Side-chain substitutions in a nanobody modelled against an aldehyde-activating protein

A tryptophan on a beta strand is the most distinctive residue of this site on an aldehyde-activating protein from Actinomycetota. Around it lie hydrophobic strand residues, proline-containing loops and several acidic side chains. The structures and outcomes below are computed, so every effect on binding is a plausible estimate that has not been measured.

Target sequence: MSEHHEGGCLCGGVRYRVNGPLRDITTCHCGECRRTHGGAAPYTACPDDQLELLADVGLAWIESPHSTTNAVRGFCANCGSSLFWKAPDRDYTAIAAGSVDEPSGLHSVDHIWWDARADWEVPDGLPTGGTGTSATE

Starting nanobody: QVQLQESGGGLVQAGGSLRLSCAASGNTSSIIYMGWYRQAPGKEREFVAGILRGGTNYADSVKGRFTISRDNAKNTVYLQMNSLKPEDTAVYYCAAIASERIRSYWGQGTQVTVSS

The predicted pose of the binder on its target:
């Protein structure tokens, strides 16, 4: 049996399928993630060619700007769920981990942008990384 | 699918200007983002400029010198490059993100050479 995952937004207007494994979860503490999500954001990812949209009612996109790279964030405009992060120079799509249907089989494995974390965060003992470091180092 | 074609590259003296074009064809209605990247010999590809729904973003190294713009009727994005420096010498690539399958698309690249 081949591994697959499904997920979507709160209202069900956006649904997706991943035809393959998901990367374990990296939590991003950068300022943009904190403001987008109301706190540090747990992300998984898959190769672009394994991600399939099943429904896209309400799917909308906003800019996620950086001075050294540029990305877009996909979200549901009807219910507000944040779903996707995509940069042109990456061959993968990052997916907000909370949108993945359970059981996911995923585990939190590290943090990135740790020095930008909110002053109310409590360390959990997982490895921490600096700017731009992915979980797959 | 989406195809991208760059044009407008060439040889120019330092301090000069060039205007690059990137024409999109195919399923262009699904395009949500277009941008420019560049790659100098022996270096990694780097972001230059991008545009989404009229909002623009620039790499720090080109701010104030380069301007990205878009003609939606022609599905074409432009990069106006002013005050060119030898450090801007690179192959310039057009990139797009299409939302239909959440995919990146790339052009073949156009060479820009800035002589001192």

Numbering is sequential along each chain and follows no antibody scheme. Substitutions are always in the nanobody, and each mutant is built on and compared with the running best, initially the starting design.

The first mutant is R101N/I102L, in CDR3. R101 only grazes target L51, while I102 rests against target L53, W61, F84 and K86. The pair scores below the starting design. N101 has no stable partner, and L102 reaches target L51 but loses K86. Isoleucine's branching may suit this hydrophobic patch better, although the two substitutions cannot be separated.

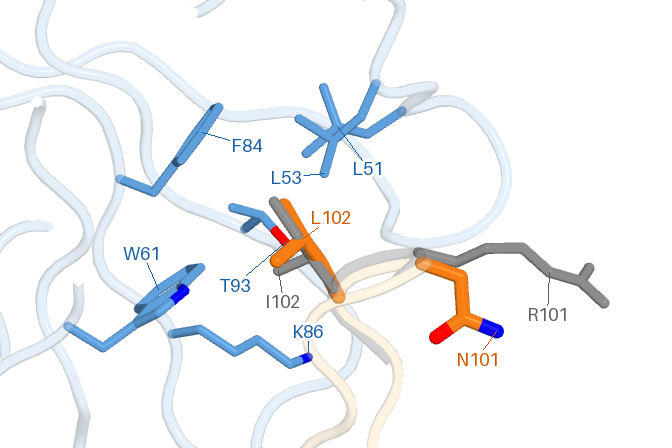
I102L and R101N near target L51, L53, W61, F84 and K86, with old side chains in gray, new ones in orange and target residues in blue. Here and below, any dashes link polar atoms that lie close in one sampled model; the text follows the consensus of the predictions, so the two can differ.

N57L replaces a CDR2 asparagine that lies against target P65. The modelled interface deteriorates. Leucine keeps the proline contact, but nanobody L52 loses target V72. A side chain unable to hydrogen-bond may be poorly suited to this largely polar loop.

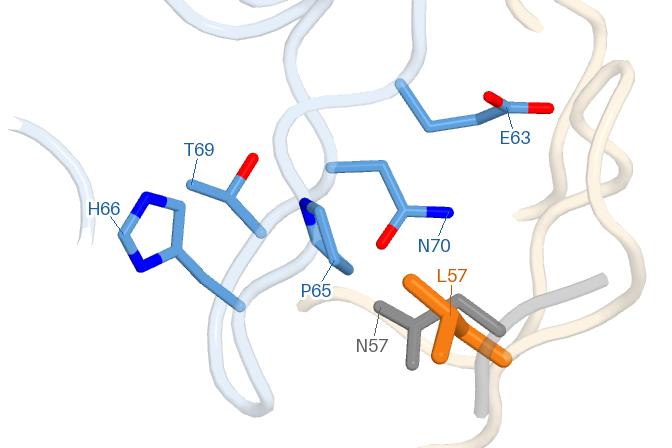
N57L beside target E63, P65, H66, T69 and N70.

Y33W exchanges a CDR1 tyrosine that hydrogen-bonds to target N70 and contacts V72 and P88. This mutant comes out ahead in the prediction and becomes the running best. W33 retains target V72 and P88 and bonds to E63, while framework Y37 gains a bond to target T69. The broader ring probably covers the nonpolar surface more fully.

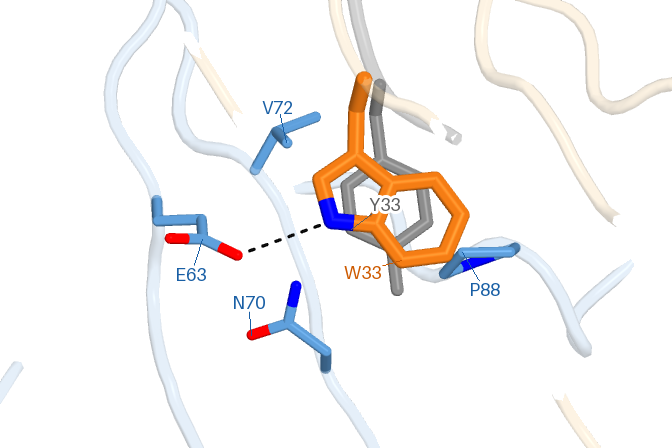
Y33W among target E63, N70, V72 and P88.

G55R/R101D alters a CDR2 glycine that brushes target E63 and an arginine with no lasting contact. It ranks better, and both substitutions are carried forward. Neither new side chain engages the target appreciably. Nanobody S99 gains a hydrogen bond to target W61, while W33 loses target E63 and Y37 loses its bond to target T69. Positive charge near E63 may help, but the contacts do not clearly explain the gain.

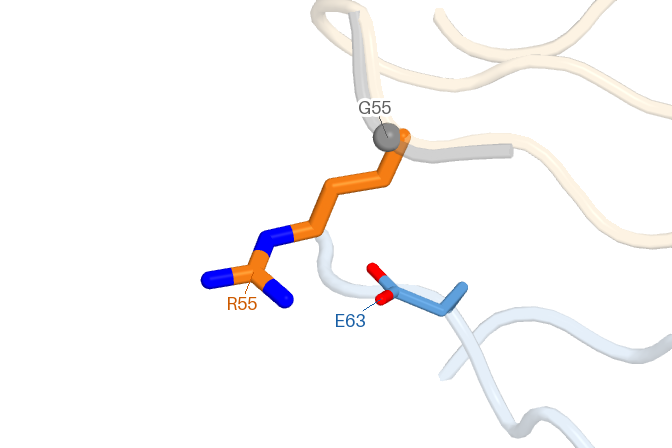
G55R near target E63.

In W33I/N57Q, the outgoing tryptophan touches target N70, V72 and P88, and the asparagine, in the running best, contacts target P65 and bonds to N70. The mutant scores far below that design. I33 falls short of target P88, Q57 bonds instead to the backbone of target S64, and the bond from S99 to target W61 disappears. Both the smaller side chain at 33 and the longer amide at 57 could contribute.

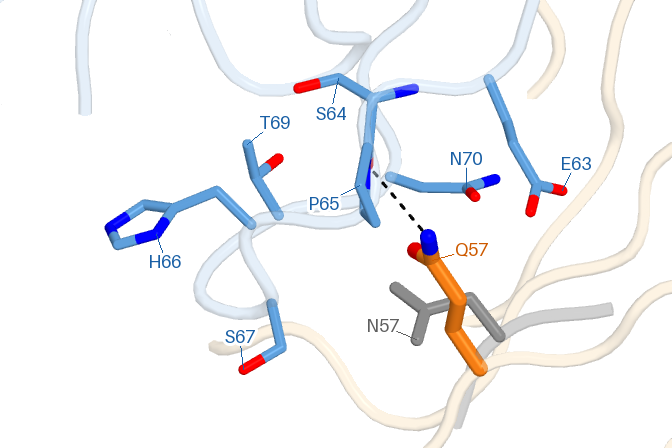
N57Q beside target S64, P65 and N70.

S99W replaces the CDR3 serine that touches and hydrogen-bonds to target W61. The modelled interface deteriorates sharply. W99 still meets target W61 and extends to D56, but the bond is gone, and nanobody L52 loses its own contact with that tryptophan. A small hydroxyl side chain apparently fits where a bulky ring does not.

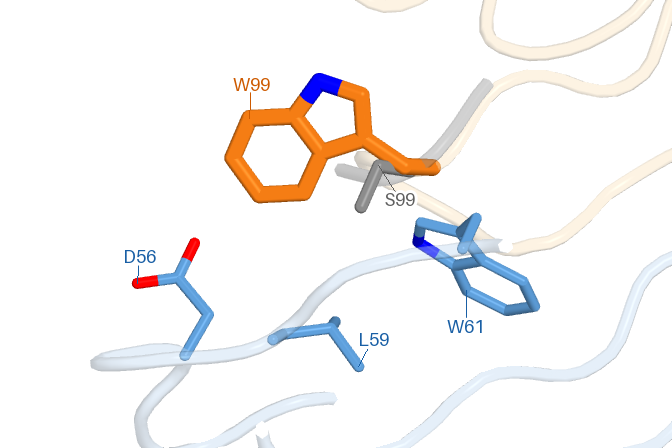
S99W near target D56, L59 and W61.

N57L/S104M changes the asparagine that meets target P65 and N70, along with a CDR3 serine bonded to the backbone of target P88. It ranks far worse, and the prediction yields no reliable binding arrangement. Losing polar side chains on two separate parts of the interface is a plausible cause.

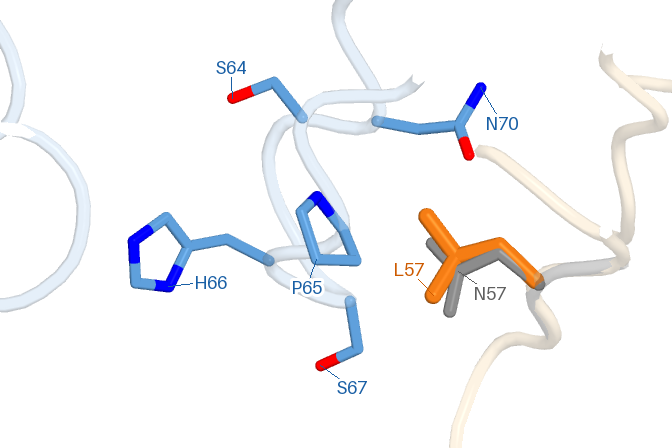
N57L, laid onto the earlier design's pose, near target S64, P65 and N70.

I32M/N57E/I102E alters that asparagine again, together with CDR1 I32, which touches target W61 and V72, and I102, now against target L51, L53, W61, F84 and K86. The mutant comes out far behind in the prediction, with its placement uncertain. A carboxylate in the hydrophobic patch is likely to be costly, though it is not tested alone.

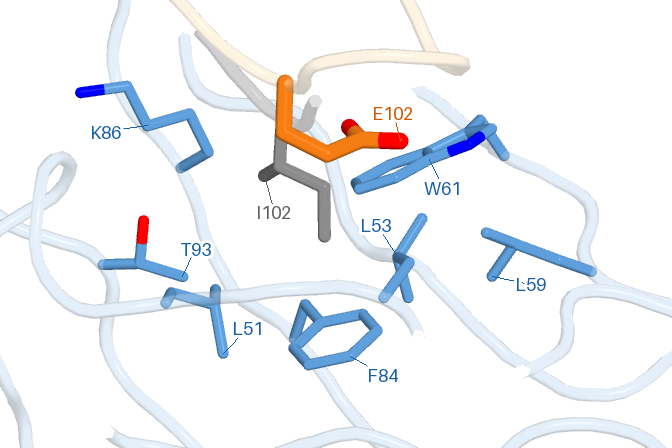
I102E, superposed on the earlier design's pose, among target L51, L53, W61, F84 and K86.

G50Y adds a ring at a CDR2 position with no consistent target contact. The ranking is essentially unchanged, and the running best stands. Y50 bonds to target E63 and lies against N70, but L52 loses target W61 and N57 loses target P65. The gains and losses may cancel.

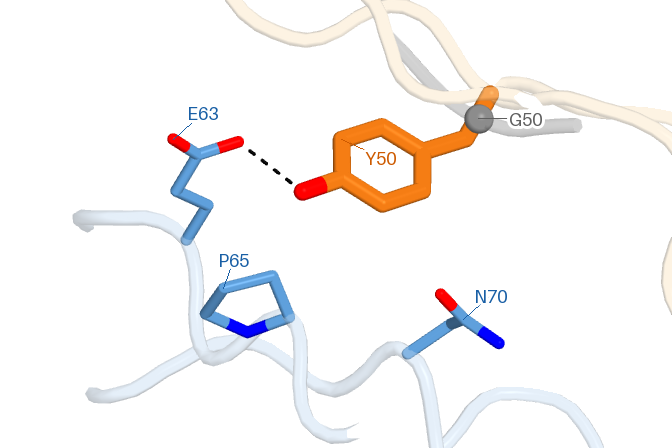
G50Y beside target E63, P65 and N70.

W33H/N57S/R103Y shrinks the ring over target N70, V72 and P88, shortens the partner of target P65 and N70, and replaces a CDR3 arginine next to target D49. It scores far below the running best and has no dependable pose. Reduced nonpolar coverage and the loss of a positive charge beside an aspartate are both possible reasons.

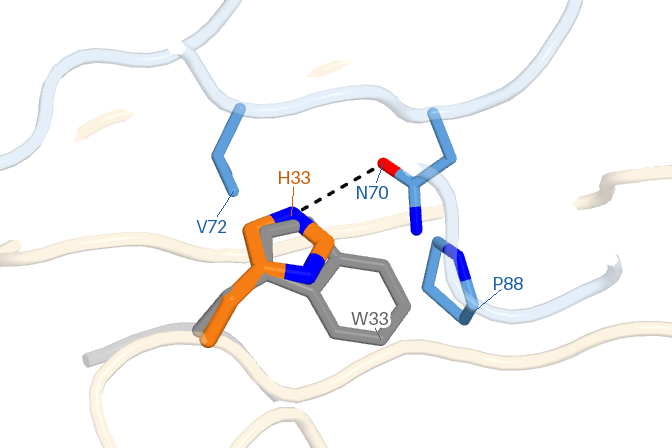
W33H near target N70, V72 and P88.

In I32F/R55G/S104D, the original residues respectively contact target W61 and V72, skim target E63, and bond to the backbone of target P88. This combination ranks much worse and cannot be placed with confidence. Aspartate, normally unable to donate a hydrogen bond, may be a poor partner for the proline carbonyl, but the other substitutions could matter as much.

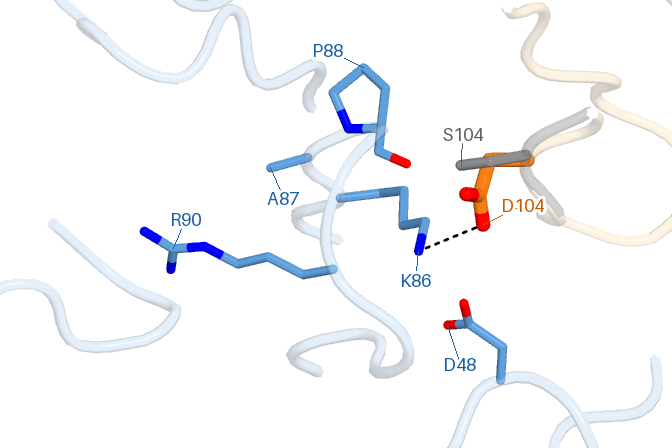
S104D near target D48, K86, P88 and R90.

R55G/R103K removes two arginines, one marginally touching target E63 and the other lying against target D49. The mutant comes out behind in the prediction. G55 still barely reaches target E63, K103 shifts to target D48, and N57 loses target P65. Arginine may suit these acidic surroundings better, though neither position is isolated.

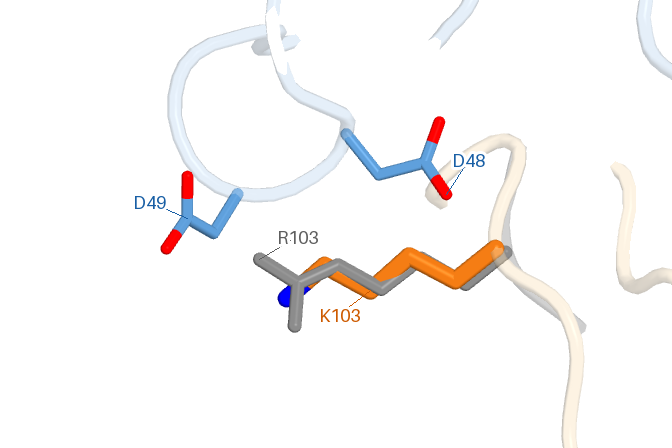
R103K beside target D48 and D49.

I32P/S99A/R103L changes both I32 and S99, which contact target W61, and the arginine at target D49. The score falls far below the running best, and no trustworthy pose emerges. Proline could distort CDR1, alanine lacks the hydroxyl, and leucine offers an aspartate no complementary charge.

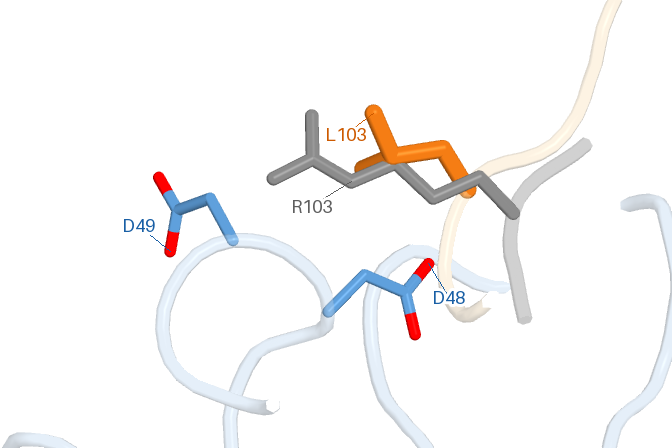
R103L, laid onto the earlier design's pose, near target D48 and D49.

L52Y/N57Y enlarges two CDR2 residues: the leucine against target W61, I62 and V72, and the asparagine at target P65 and N70. The modelled interface deteriorates greatly. Y52 bonds to the backbone of target W61 and Y57 to target E63, but their contacts with V72, P65 and N70 are lost, as is the bond from S99. The new bonds seemingly cannot offset the disturbance from two large rings.

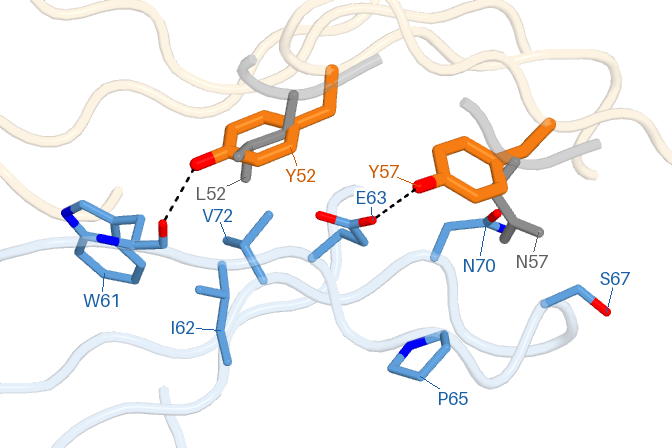
L52Y and N57Y among target W61, I62, E63, P65, N70 and V72.

R53Q/R55S/E100I involves peripheral residues. R53 in CDR2 has no persistent partner, R55 grazes target E63, and E100 in CDR3 grazes target L53. The mutant scores about level with the running best and is not retained. Q53 and I100 barely meet the target, S55 bonds to target E63, and N57 loses its bond to target N70. These positions appear fairly tolerant, and arginine at 55 seems dispensable in this combination.

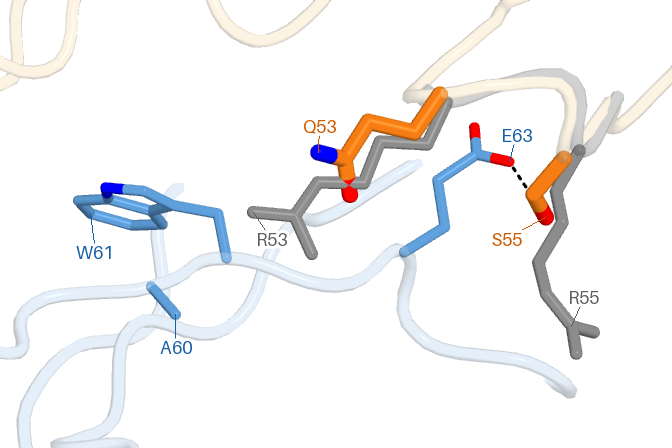
R55S and R53Q near target A60, W61 and E63.

W33V places a small branched residue where the tryptophan spans target N70, V72 and P88. It ranks worse. Valine reaches only target V72, and neighbouring L52 and N57 lose interactions, although nanobody F47, R53 and I97 gain others. This single substitution supports the inference that position 33 needs a broad ring.

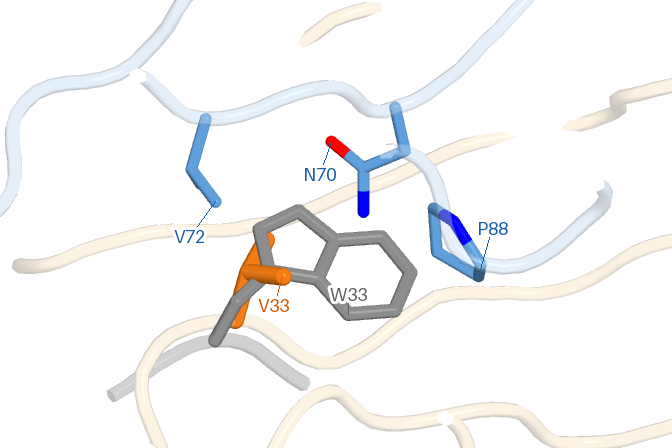
W33V near target N70, V72 and P88.

Y58H/S99L/I102M changes a tyrosine that skims target S67, the serine bonded to target W61, and the isoleucine in the hydrophobic patch. In the prediction it comes out far behind. H58 has no stable contact, and L99 touches target L53 and W61 without a hydrogen bond. M102 keeps target L51 and W61 but loses L53, F84 and K86, suggesting that hydrophobicity needs the appropriate shape here.

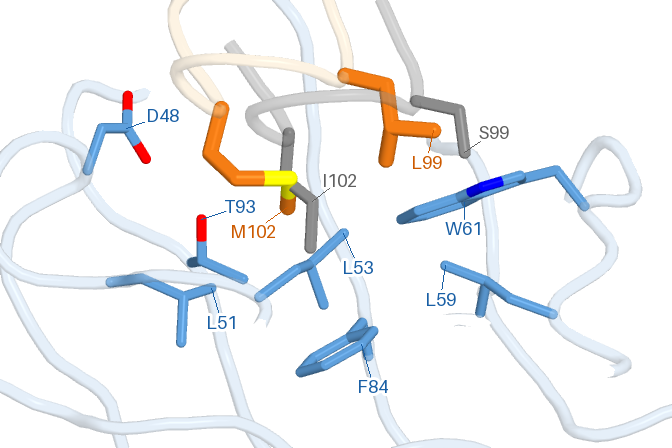
I102M and S99L among target L51, L53, W61 and F84.

G50Y/L52V/G54D replaces two CDR2 glycines that lack steady contacts and shortens the leucine against target W61, I62 and V72. The modelled interface improves, and all three substitutions are kept. Y50 bonds to target E63 and lies against P65 and N70, V52 touches target E63 and V72, and W33 gains a bond to the backbone of target N70. N57 no longer packs against target P65, and D54 has no stable partner. Since G50Y alone is neutral, the smaller valine may make room for the ring, although an effect of D54 cannot be excluded.

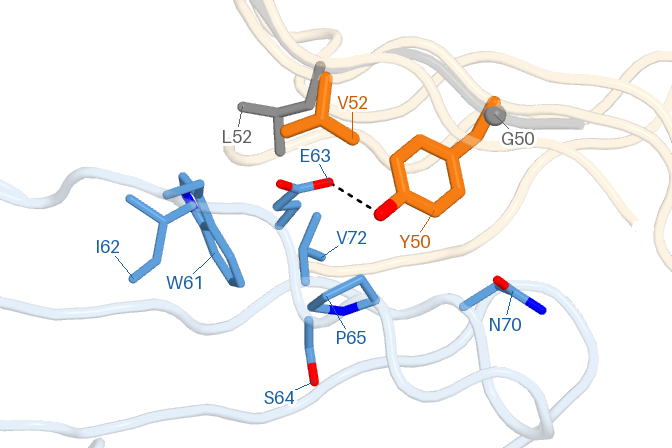
L52V and G50Y among target W61, E63, P65, N70 and V72.

The best design overall is therefore Y33W/G50Y/L52V/G54D/G55R/R101D. It ranks far better than the start, and its interface is predicted with confidence. In its final model, R55 forms a salt bridge with target E63, and N57 bonds to target N70 and the backbone of P65.

Final nanobody: QVQLQESGGGLVQAGGSLRLSCAASGNTSSIIWMGWYRQAPGKEREFVAYIVRDRTNYADSVKGRFTISRDNAKNTVYLQMNSLKPEDTAVYYCAAIASEDIRSYWGQGTQVTVSS

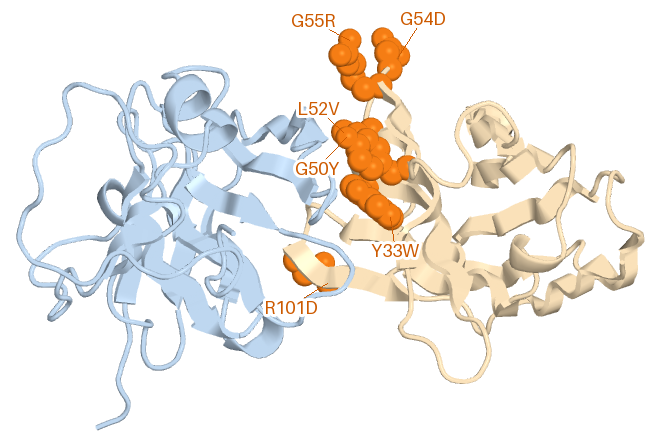
The final complex, with the target in pale blue, the nanobody in pale orange and side chains that differ from the start as orange spheres.

For this target, the predictions favor tryptophan at nanobody position 33, over target V72 and P88, small polar S99 beside target W61, and asparagine at 57 against the target loop bearing P65 and N70. Single substitutions support each of these choices. Evidence from combined substitutions favors isoleucine at 102 in the patch around target L53, W61 and F84, isoleucine at 32 against target W61, serine at 104 by the backbone of target P88, and arginine at 103 near target D48 and D49. Target E63 is well served by Y50 alongside a compact V52, with a polar or basic residue at 55. Nanobody Y37, F47, I97 and W106 also line the interface but are untested. The predictions disfavor smaller side chains at 33, bulk at 99, replacement of N57, charge at 102, and paired aromatic rings at 52 and 57.